User: An isoleucine sits one helical turn from an aspartate on this target, the Fic domain toxin of a bacterial toxin-antitoxin system.

Target: MNEFNNSIIIYQPHTDQPAIDVRIEGETVWLSQRQMGELFGVDVRTISEHLSNIFSSGELEKEATIRKFRIVRREGTRNVKRSVEHYNLDAIISVGYRVKSATATQFRIWATKRLREYLMQGYSINQQRLEQLGQRLISPVAQ

Starting minibinder, 81 residues: MSEEQREVMEQVYYWALYRYRRAKDKLSEEEREELEEKLGEVLEEAKKEAEKAENEEELNKLFYKYFQRWIKVLADILKRQ

Folding the sequences together gives this model.
Amino acid sequence: MNEFNNSIIIYQPHTDQPAIDVRIEGETVWLSQRQMGELFGVDVRTISEHLSNIFSSGELEKEATIRKFRIVRREGTRNVKRSVEHYNLDAIISVGYRVKSATATQFRIWATKRLREYLMQGYSINQQRLEQLGQRLISPVAQ
Amino acid sequence: MSEEQREVMEQVYYWALYRYRRAKDKLSEEEREELEEKLGEVLEEAKKEAEKAENEEELNKLFYKYFQRWIKVLADILKRQ
Repeated sequence: MNEFNNSIIIYQPHTDQPAIDVRIEGETVWLSQRQMGELFGVDVRTISEHLSNIFSSGELEKEATIRKFRIVRREGTRNVKRSVEHYNLDAIISVGYRVKSATATQFRIWATKRLREYLMQGYSINQQRLEQLGQRLISPVAQ
Repeated sequence: MSEEQREVMEQVYYWALYRYRRAKDKLSEEEREELEEKLGEVLEEAKKEAEKAENEEELNKLFYKYFQRWIKVLADILKRQ
């Protein structure tokens, strides 16, 4: 049995961009450093440097941001299980701000739609309160 | 608000709600009420700032300003208790 016991969604906004398997667990999105490099079109070392700066500055706390997942990867002729560090939405967004605004903005818009869907799905008692607050603050001004 | 201004406010709103939901089980009823009140105040402030924004760069900076503001607000409440 695969070690993953959560959802995986494919993120590919355009066919000329890499398709990225986005892990959903614990009401958040998780990506590895390699996946962030693919997402933003930069080398993994650039991602690592931004994450180092984010954590050393105290913008985010490592233990609230990082989780390891076991993944199965095809390496040569066999599948191999690996424990790989993944970073939650907070880290992904903070890295995106430092890398490129266009690709980061694109992902942020997608992620916001995912959050909206997830929050509405998990709403336990009264969706009207959330809708009323949102409508009051986000109402259209120009049509 | 323009469509771009509205989109940024939607981002600010849902990201704030996401953080609230991740933290709510660690909060007392009084702390939840306080945080909900601050949510409204911060979102009203963000709306005023978004209405003044003239370009995409300003809206992007606005998002990150309030993204980080929420981390700090929540941390302050958790720290007091």

How does this binder meet that site?

Model: Its first and third helices lie against the target's Ile93 and Asp90, while its second reaches the target's Leu137. All structures and binding effects here are computed, not measured. Each trial is compared with the template, the best design so far.

User: Gain, loss or no change from G40R?

Model: A predicted gain, so this becomes the template. Gly40, in the binder's second helix, makes no steady contact, whereas arginine packs against the target's Leu133. Binder Arg21 also picks up target Tyr118. The added packing probably outweighs placing a positive charge near the target's Arg136.

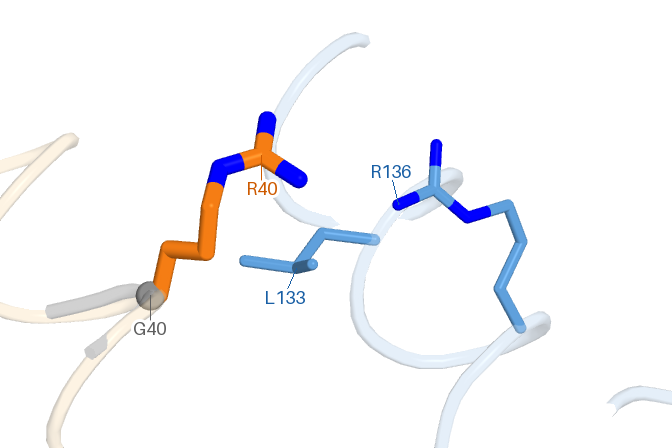
G40R beside target Leu133 and Arg136, with the old side chain gray, the new one orange and target residues blue. Only one of the repeated predictions is pictured each time, with dashes for its possible hydrogen bonds; the text follows the consensus of the predictions, so the two can differ.

User: Does F67H make this a weaker binder?

Model: Yes, much weaker in the prediction. Phe67, in the third helix, rests on the target's Asp90 and Ile93, but histidine only grazes Asp90. Binder Arg21 also trades target Tyr118 for a salt bridge with Glu27. The smaller, more polar ring seems to cover Ile93 poorly.

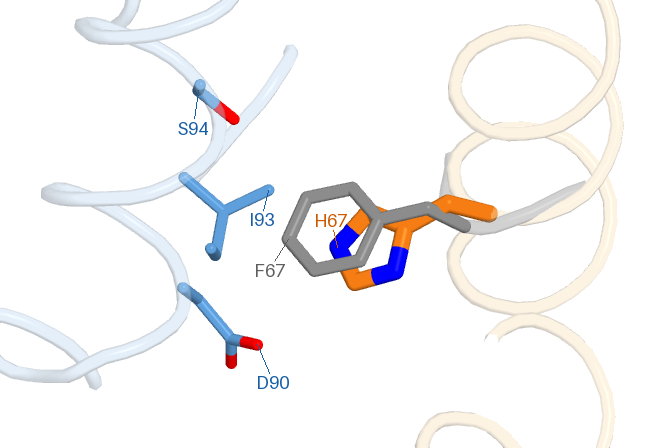
F67H with target Asp90, Ile93 and Ser94.

User: How would binding shift with E10D+Q11H+Y20L+E56P?

Model: It would likely weaken sharply, and no reliable pose emerges. In the template's first helix, Glu10 contacts target Ile138, Gln11 hydrogen-bonds to Arg108 and lies against Thr112, and Tyr20 meets Asn126 and Leu130. Binder Glu56, in the third helix, brushes target Thr105. Histidine may miss glutamine's bond and proline may disturb the helix, but neither is tested alone.

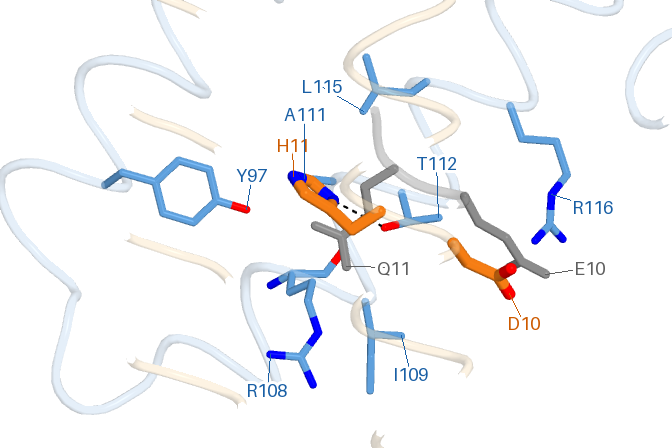
Q11H and E10D near target Arg108, Thr112 and Arg116.

User: Does Q68R weaken or strengthen the association?

Model: Neither, as modelled, so the template stays. Gln68, in the third helix, hydrogen-bonds to the target's Glu59. Arginine keeps the packing there but forms no salt bridge, while binder Tyr14 gains a hydrogen bond to target Arg116. An opposite charge nearby does not guarantee a pairing.

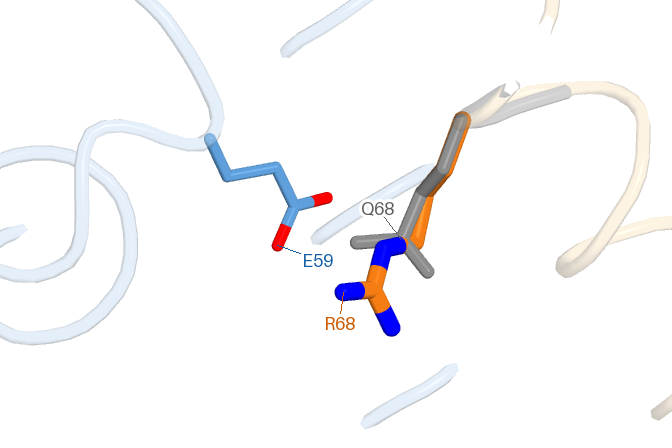
Q68R with target Glu59.

User: Does E10A+L17I+Y64F+F67M make the binder stick better?

Model: No, predicted binding is far worse, with no dependable pose. Besides altering Glu10 and Phe67, this reshapes first-helix Leu17, which contacts target Leu119, Gln127 and Leu130. Third-helix Tyr64 lies on target Ser94 and Tyr97 and hydrogen-bonds to Glu59 and Arg98, using a hydroxyl that phenylalanine lacks. Any of these could contribute.

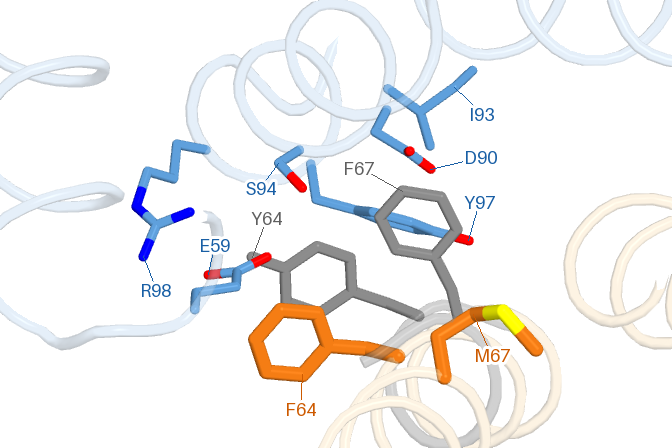
Y64F and F67M near target Glu59, Asp90, Ile93, Tyr97 and Arg98.

User: With K47F, would the complex be more or less stable?

Model: Much less stable, by prediction. Lys47, in the second helix, packs against the target's Leu137 and hydrogen-bonds to its backbone. Phenylalanine keeps only the packing. The bulky ring may fit poorly, though the contacts alone do not explain so large a drop.

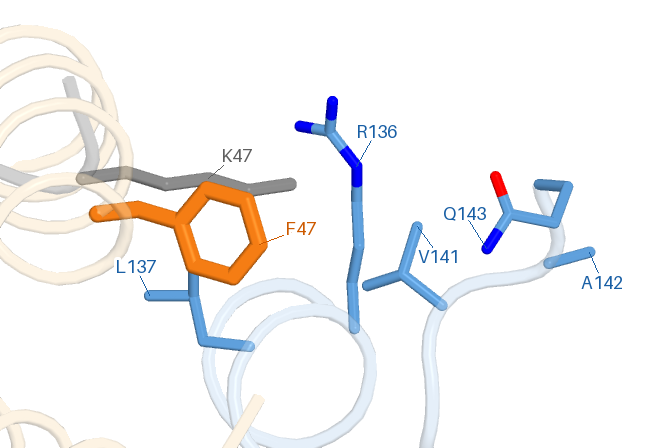
K47F with target Arg136, Leu137 and Val141.

User: Gain, loss or no change from R6K+R40D+L43F+E56D?

Model: A predicted loss. In the second helix, Phe43 adds target Leu133 to the Leu137 contact that leucine makes, but Asp40 gives up arginine's hold on Leu133. Binder positions 6 and 56 lose their faint contacts, Glu36 leaves target Leu130, and Gln68 loses its bond to target Glu59. Shortening residue 40 is one plausible cause among several.

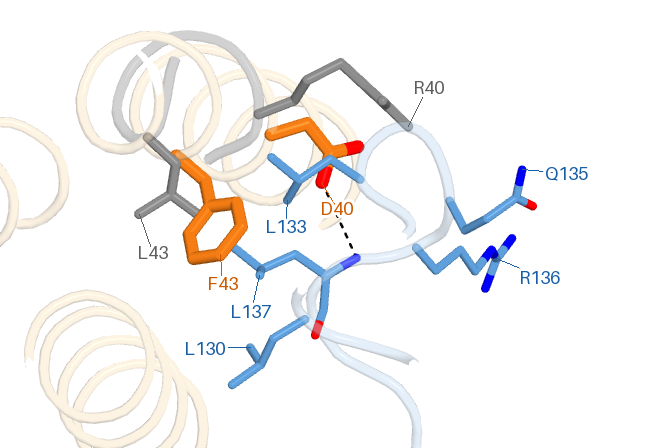
L43F and R40D near target Leu133, Arg136 and Leu137.

User: Is the binder weaker with R6Y+R21E+E36S+E44D?

Model: Yes, it is expected to be far weaker, and its placement is uncertain. Template Arg21, in the first helix, hydrogen-bonds to target Tyr118 and packs against it and Leu119, while Arg6 skims Ile138 and Pro140. From the second helix, Glu36 pairs with target Arg129 and Glu44 meets Leu137. Reversing the charge at 21 and removing the acid at 36 could both hurt.

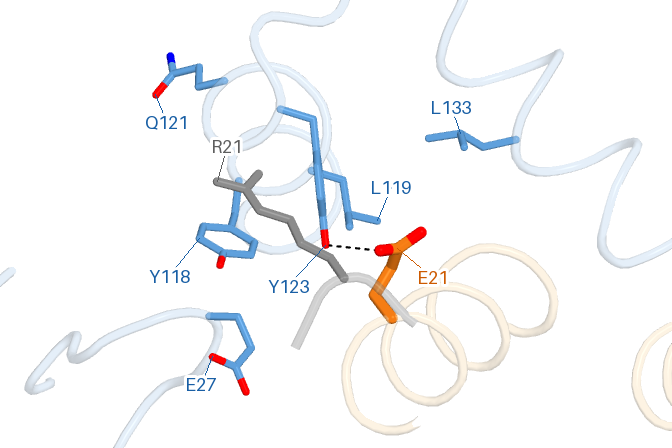
R21E near target Glu27, Tyr118 and Leu119.

User: How would binding respond to L17M+Y18F+L39A+R40Q?

Model: It would likely weaken. Met17 keeps leucine's partners, and Gln40 still reaches target Leu133. However, first-helix Phe18 loses tyrosine's hydrogen bonds to target Thr28 and the Glu27 backbone, and second-helix Ala39 only skims target Leu130, where leucine packs. The missing hydroxyl and thinner packing may share the cost.

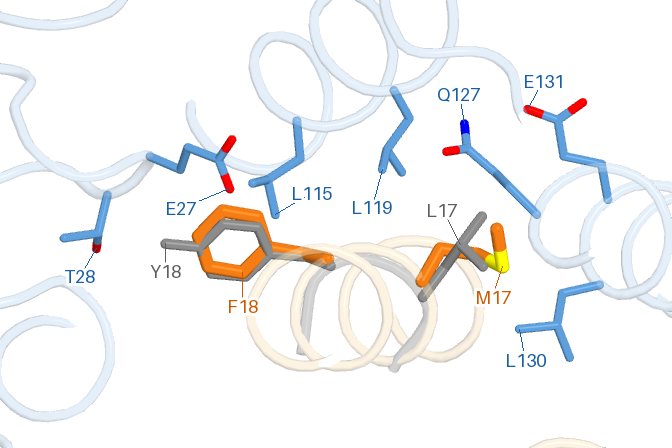
Y18F and L17M near target Glu27, Thr28, Leu115, Leu119 and Leu130.

User: Does F67Y weaken or strengthen the association?

Model: It weakens it in the model, though less than histidine does. Tyrosine makes only glancing contact with target Asp90 and Ile93, while binder Tyr14 gains target Leu119. The added hydroxyl probably keeps the ring from settling as phenylalanine does.

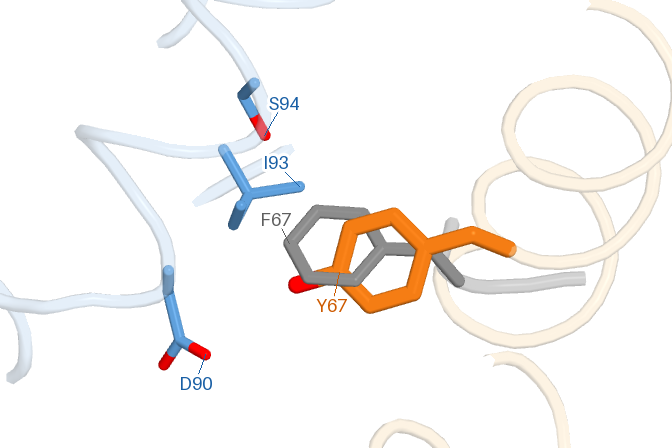
F67Y with target Asp90, Ile93 and Ser94.

User: Does W15M improve the binder's grip?

Model: No, predicted binding worsens. Trp15, in the first helix, covers target Leu89, Ile93 and Leu115 and hydrogen-bonds to Thr112. Methionine keeps only Leu89 and Ile93, and binder Arg21 moves from target Tyr118 to Gln127. This patch appears to suit the broad indole, whose NH donates a bond that methionine cannot.

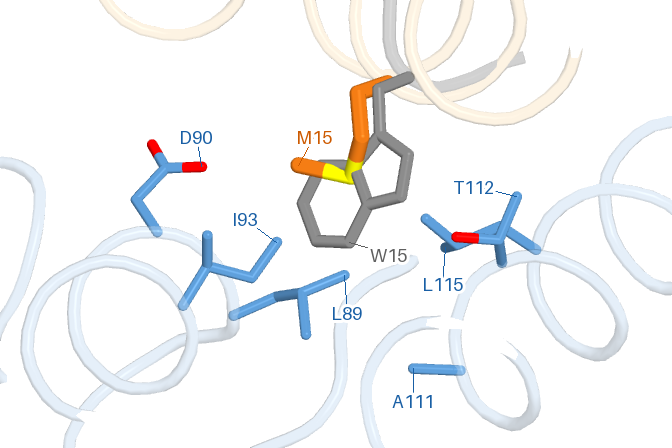
W15M with target Leu89, Ile93, Thr112 and Leu115.

User: Would F67L leave the complex more or less stable?

Model: Far less stable, as computed. Leucine loses target Asp90 and hardly reaches Ile93. Together with histidine and tyrosine, this suggests that the spot needs a ring that is both large and nonpolar.

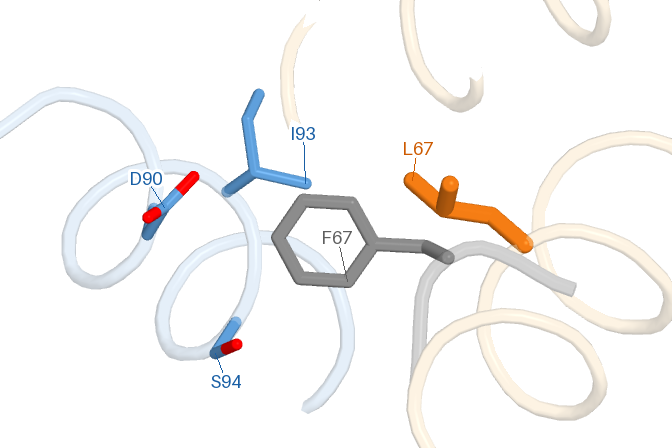
F67L with target Asp90, Ile93 and Ser94.

User: Gain, loss or no change from Y18M+L43Y+F67M+I71V?

Model: A large predicted loss, without a trustworthy pose. The binder gives up Tyr18, which bonds to target Glu27 and Thr28 and rests on Leu115 and Tyr118, along with the Phe67 ring. It also enlarges Leu43 against target Leu137 and trims third-helix Ile71 against target Leu60. Losing phenylalanine fits the earlier pattern, but is not isolated here.

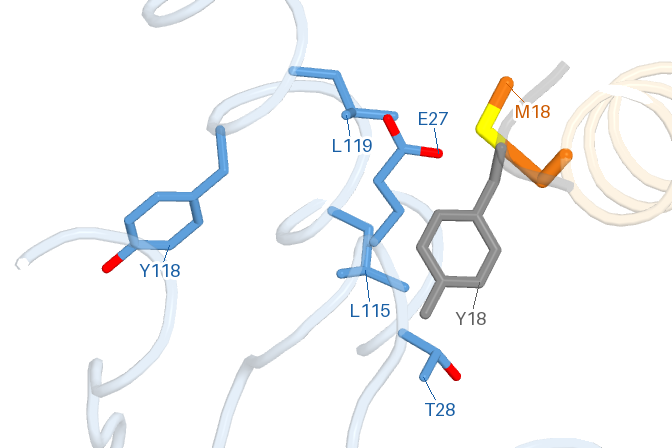
Y18M near target Glu27, Thr28, Leu115 and Tyr118.

User: Does Y13K+K47V+N60E+Q68L make a weaker binder?

Model: No, a stronger one by prediction, and it becomes the template. In the third helix, Asn60 hydrogen-bonds to target Arg108, whereas Glu60 forms a salt bridge with it and bonds to Thr105. Leu68 keeps only the packing on target Glu59. First-helix Lys13 retains target Ile138 but drops tyrosine's backbone bonds to Leu130 and Glu131. Val47 leaves target Leu137 and brushes Val141, so lysine's backbone bond is dispensable in this combination.

The pose also shifts: binder Leu17 gains target Leu133, Tyr18 loses its bond to target Thr28, and binder Tyr20 and Glu36 leave target Leu130. The new salt bridge may help, but no single change can take the credit.

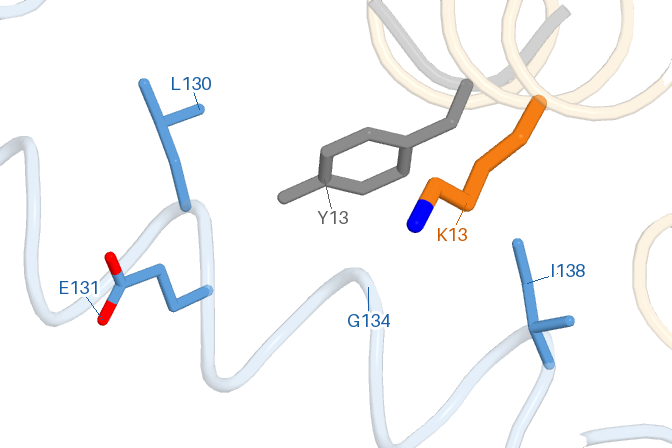
Y13K with target Leu130, Glu131, Gly134 and Ile138.

User: How would binding shift with R21A?

Model: It would likely weaken greatly. In the new template, Arg21 packs against target Leu119. Alanine loses that contact and just grazes Leu130 as the pose moves. Arginine's long side chain probably helps hold this end of the first helix in place.

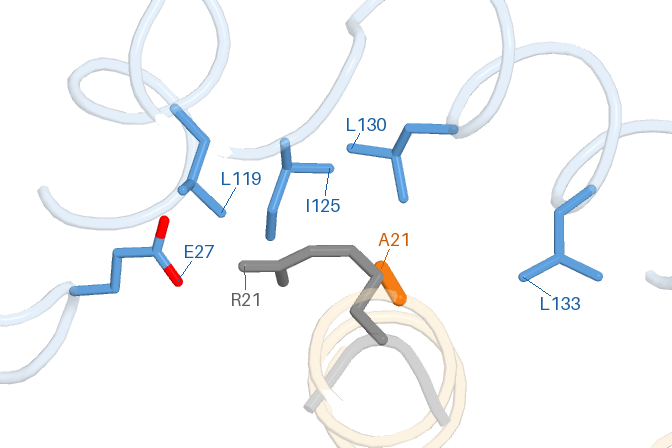
R21A near target Glu27, Leu119 and Leu130.

User: Does L17D+E44Q+K61Y+I71M weaken or strengthen the association?

Model: It weakens it severely in the prediction, and the binder adopts a different pose. Leu17 lies on target Leu133 and Gly134, while Asp17 instead meets Trp110, pairs with Arg114 and hydrogen-bonds to Tyr118. Binder positions 44, 61 and 71 lose light contacts with target Pro140, Tyr97 and Leu60, respectively. A charge on a nonpolar patch may drive the move, though the other changes could contribute.

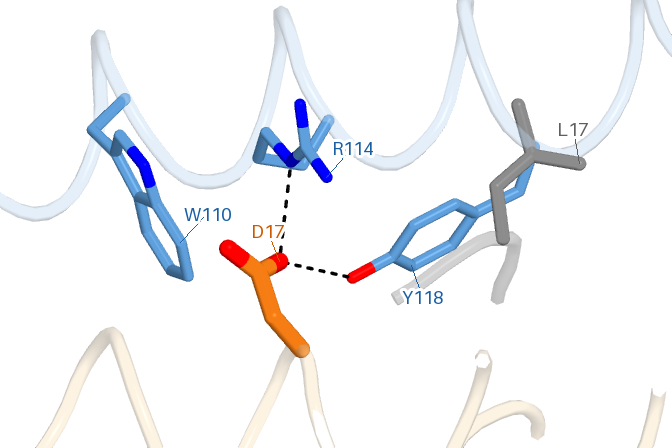
L17D with target Trp110, Arg114 and Tyr118, the old binder overlaid on the new pose.

User: Which design comes out best overall?

Model: The one carrying Y13K+G40R+K47V+N60E+Q68L. It is predicted to bind far better than the start, with a confidently modelled interface.

Final sequence: MSEEQREVMEQVKYWALYRYRRAKDKLSEEEREELEEKLREVLEEAVKEAEKAENEEELEKLFYKYFLRWIKVLADILKRQ

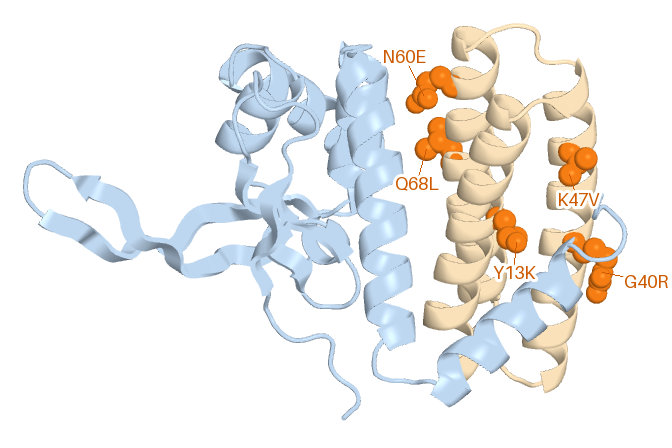
The final complex, with the target pale blue, the binder pale orange and side chains that differ from the start as orange spheres.

User: What does this target want from a binder?

Model: The predictions favor Phe67 and Trp15 around the target's Ile93, and a long side chain, Arg21, against its Leu119. Arginine beats glycine at binder position 40, although it makes no steady contact in the final pose.

With less direct evidence, they favor nonpolar Leu17 and Leu43 along the target's Leu133 to Ile138 stretch, and Tyr64 bonding to its Glu59 and Arg98. Charges are matched too: binder Glu60 with target Arg108, Glu36 with Arg136, Arg19 with Asp90 and Arg22 with Glu27. Binder position 68 appears tolerant.

They argue against smaller or more polar residues at 67, methionine at 15, alanine at 21, phenylalanine at 47 and, tentatively, an acid at 17.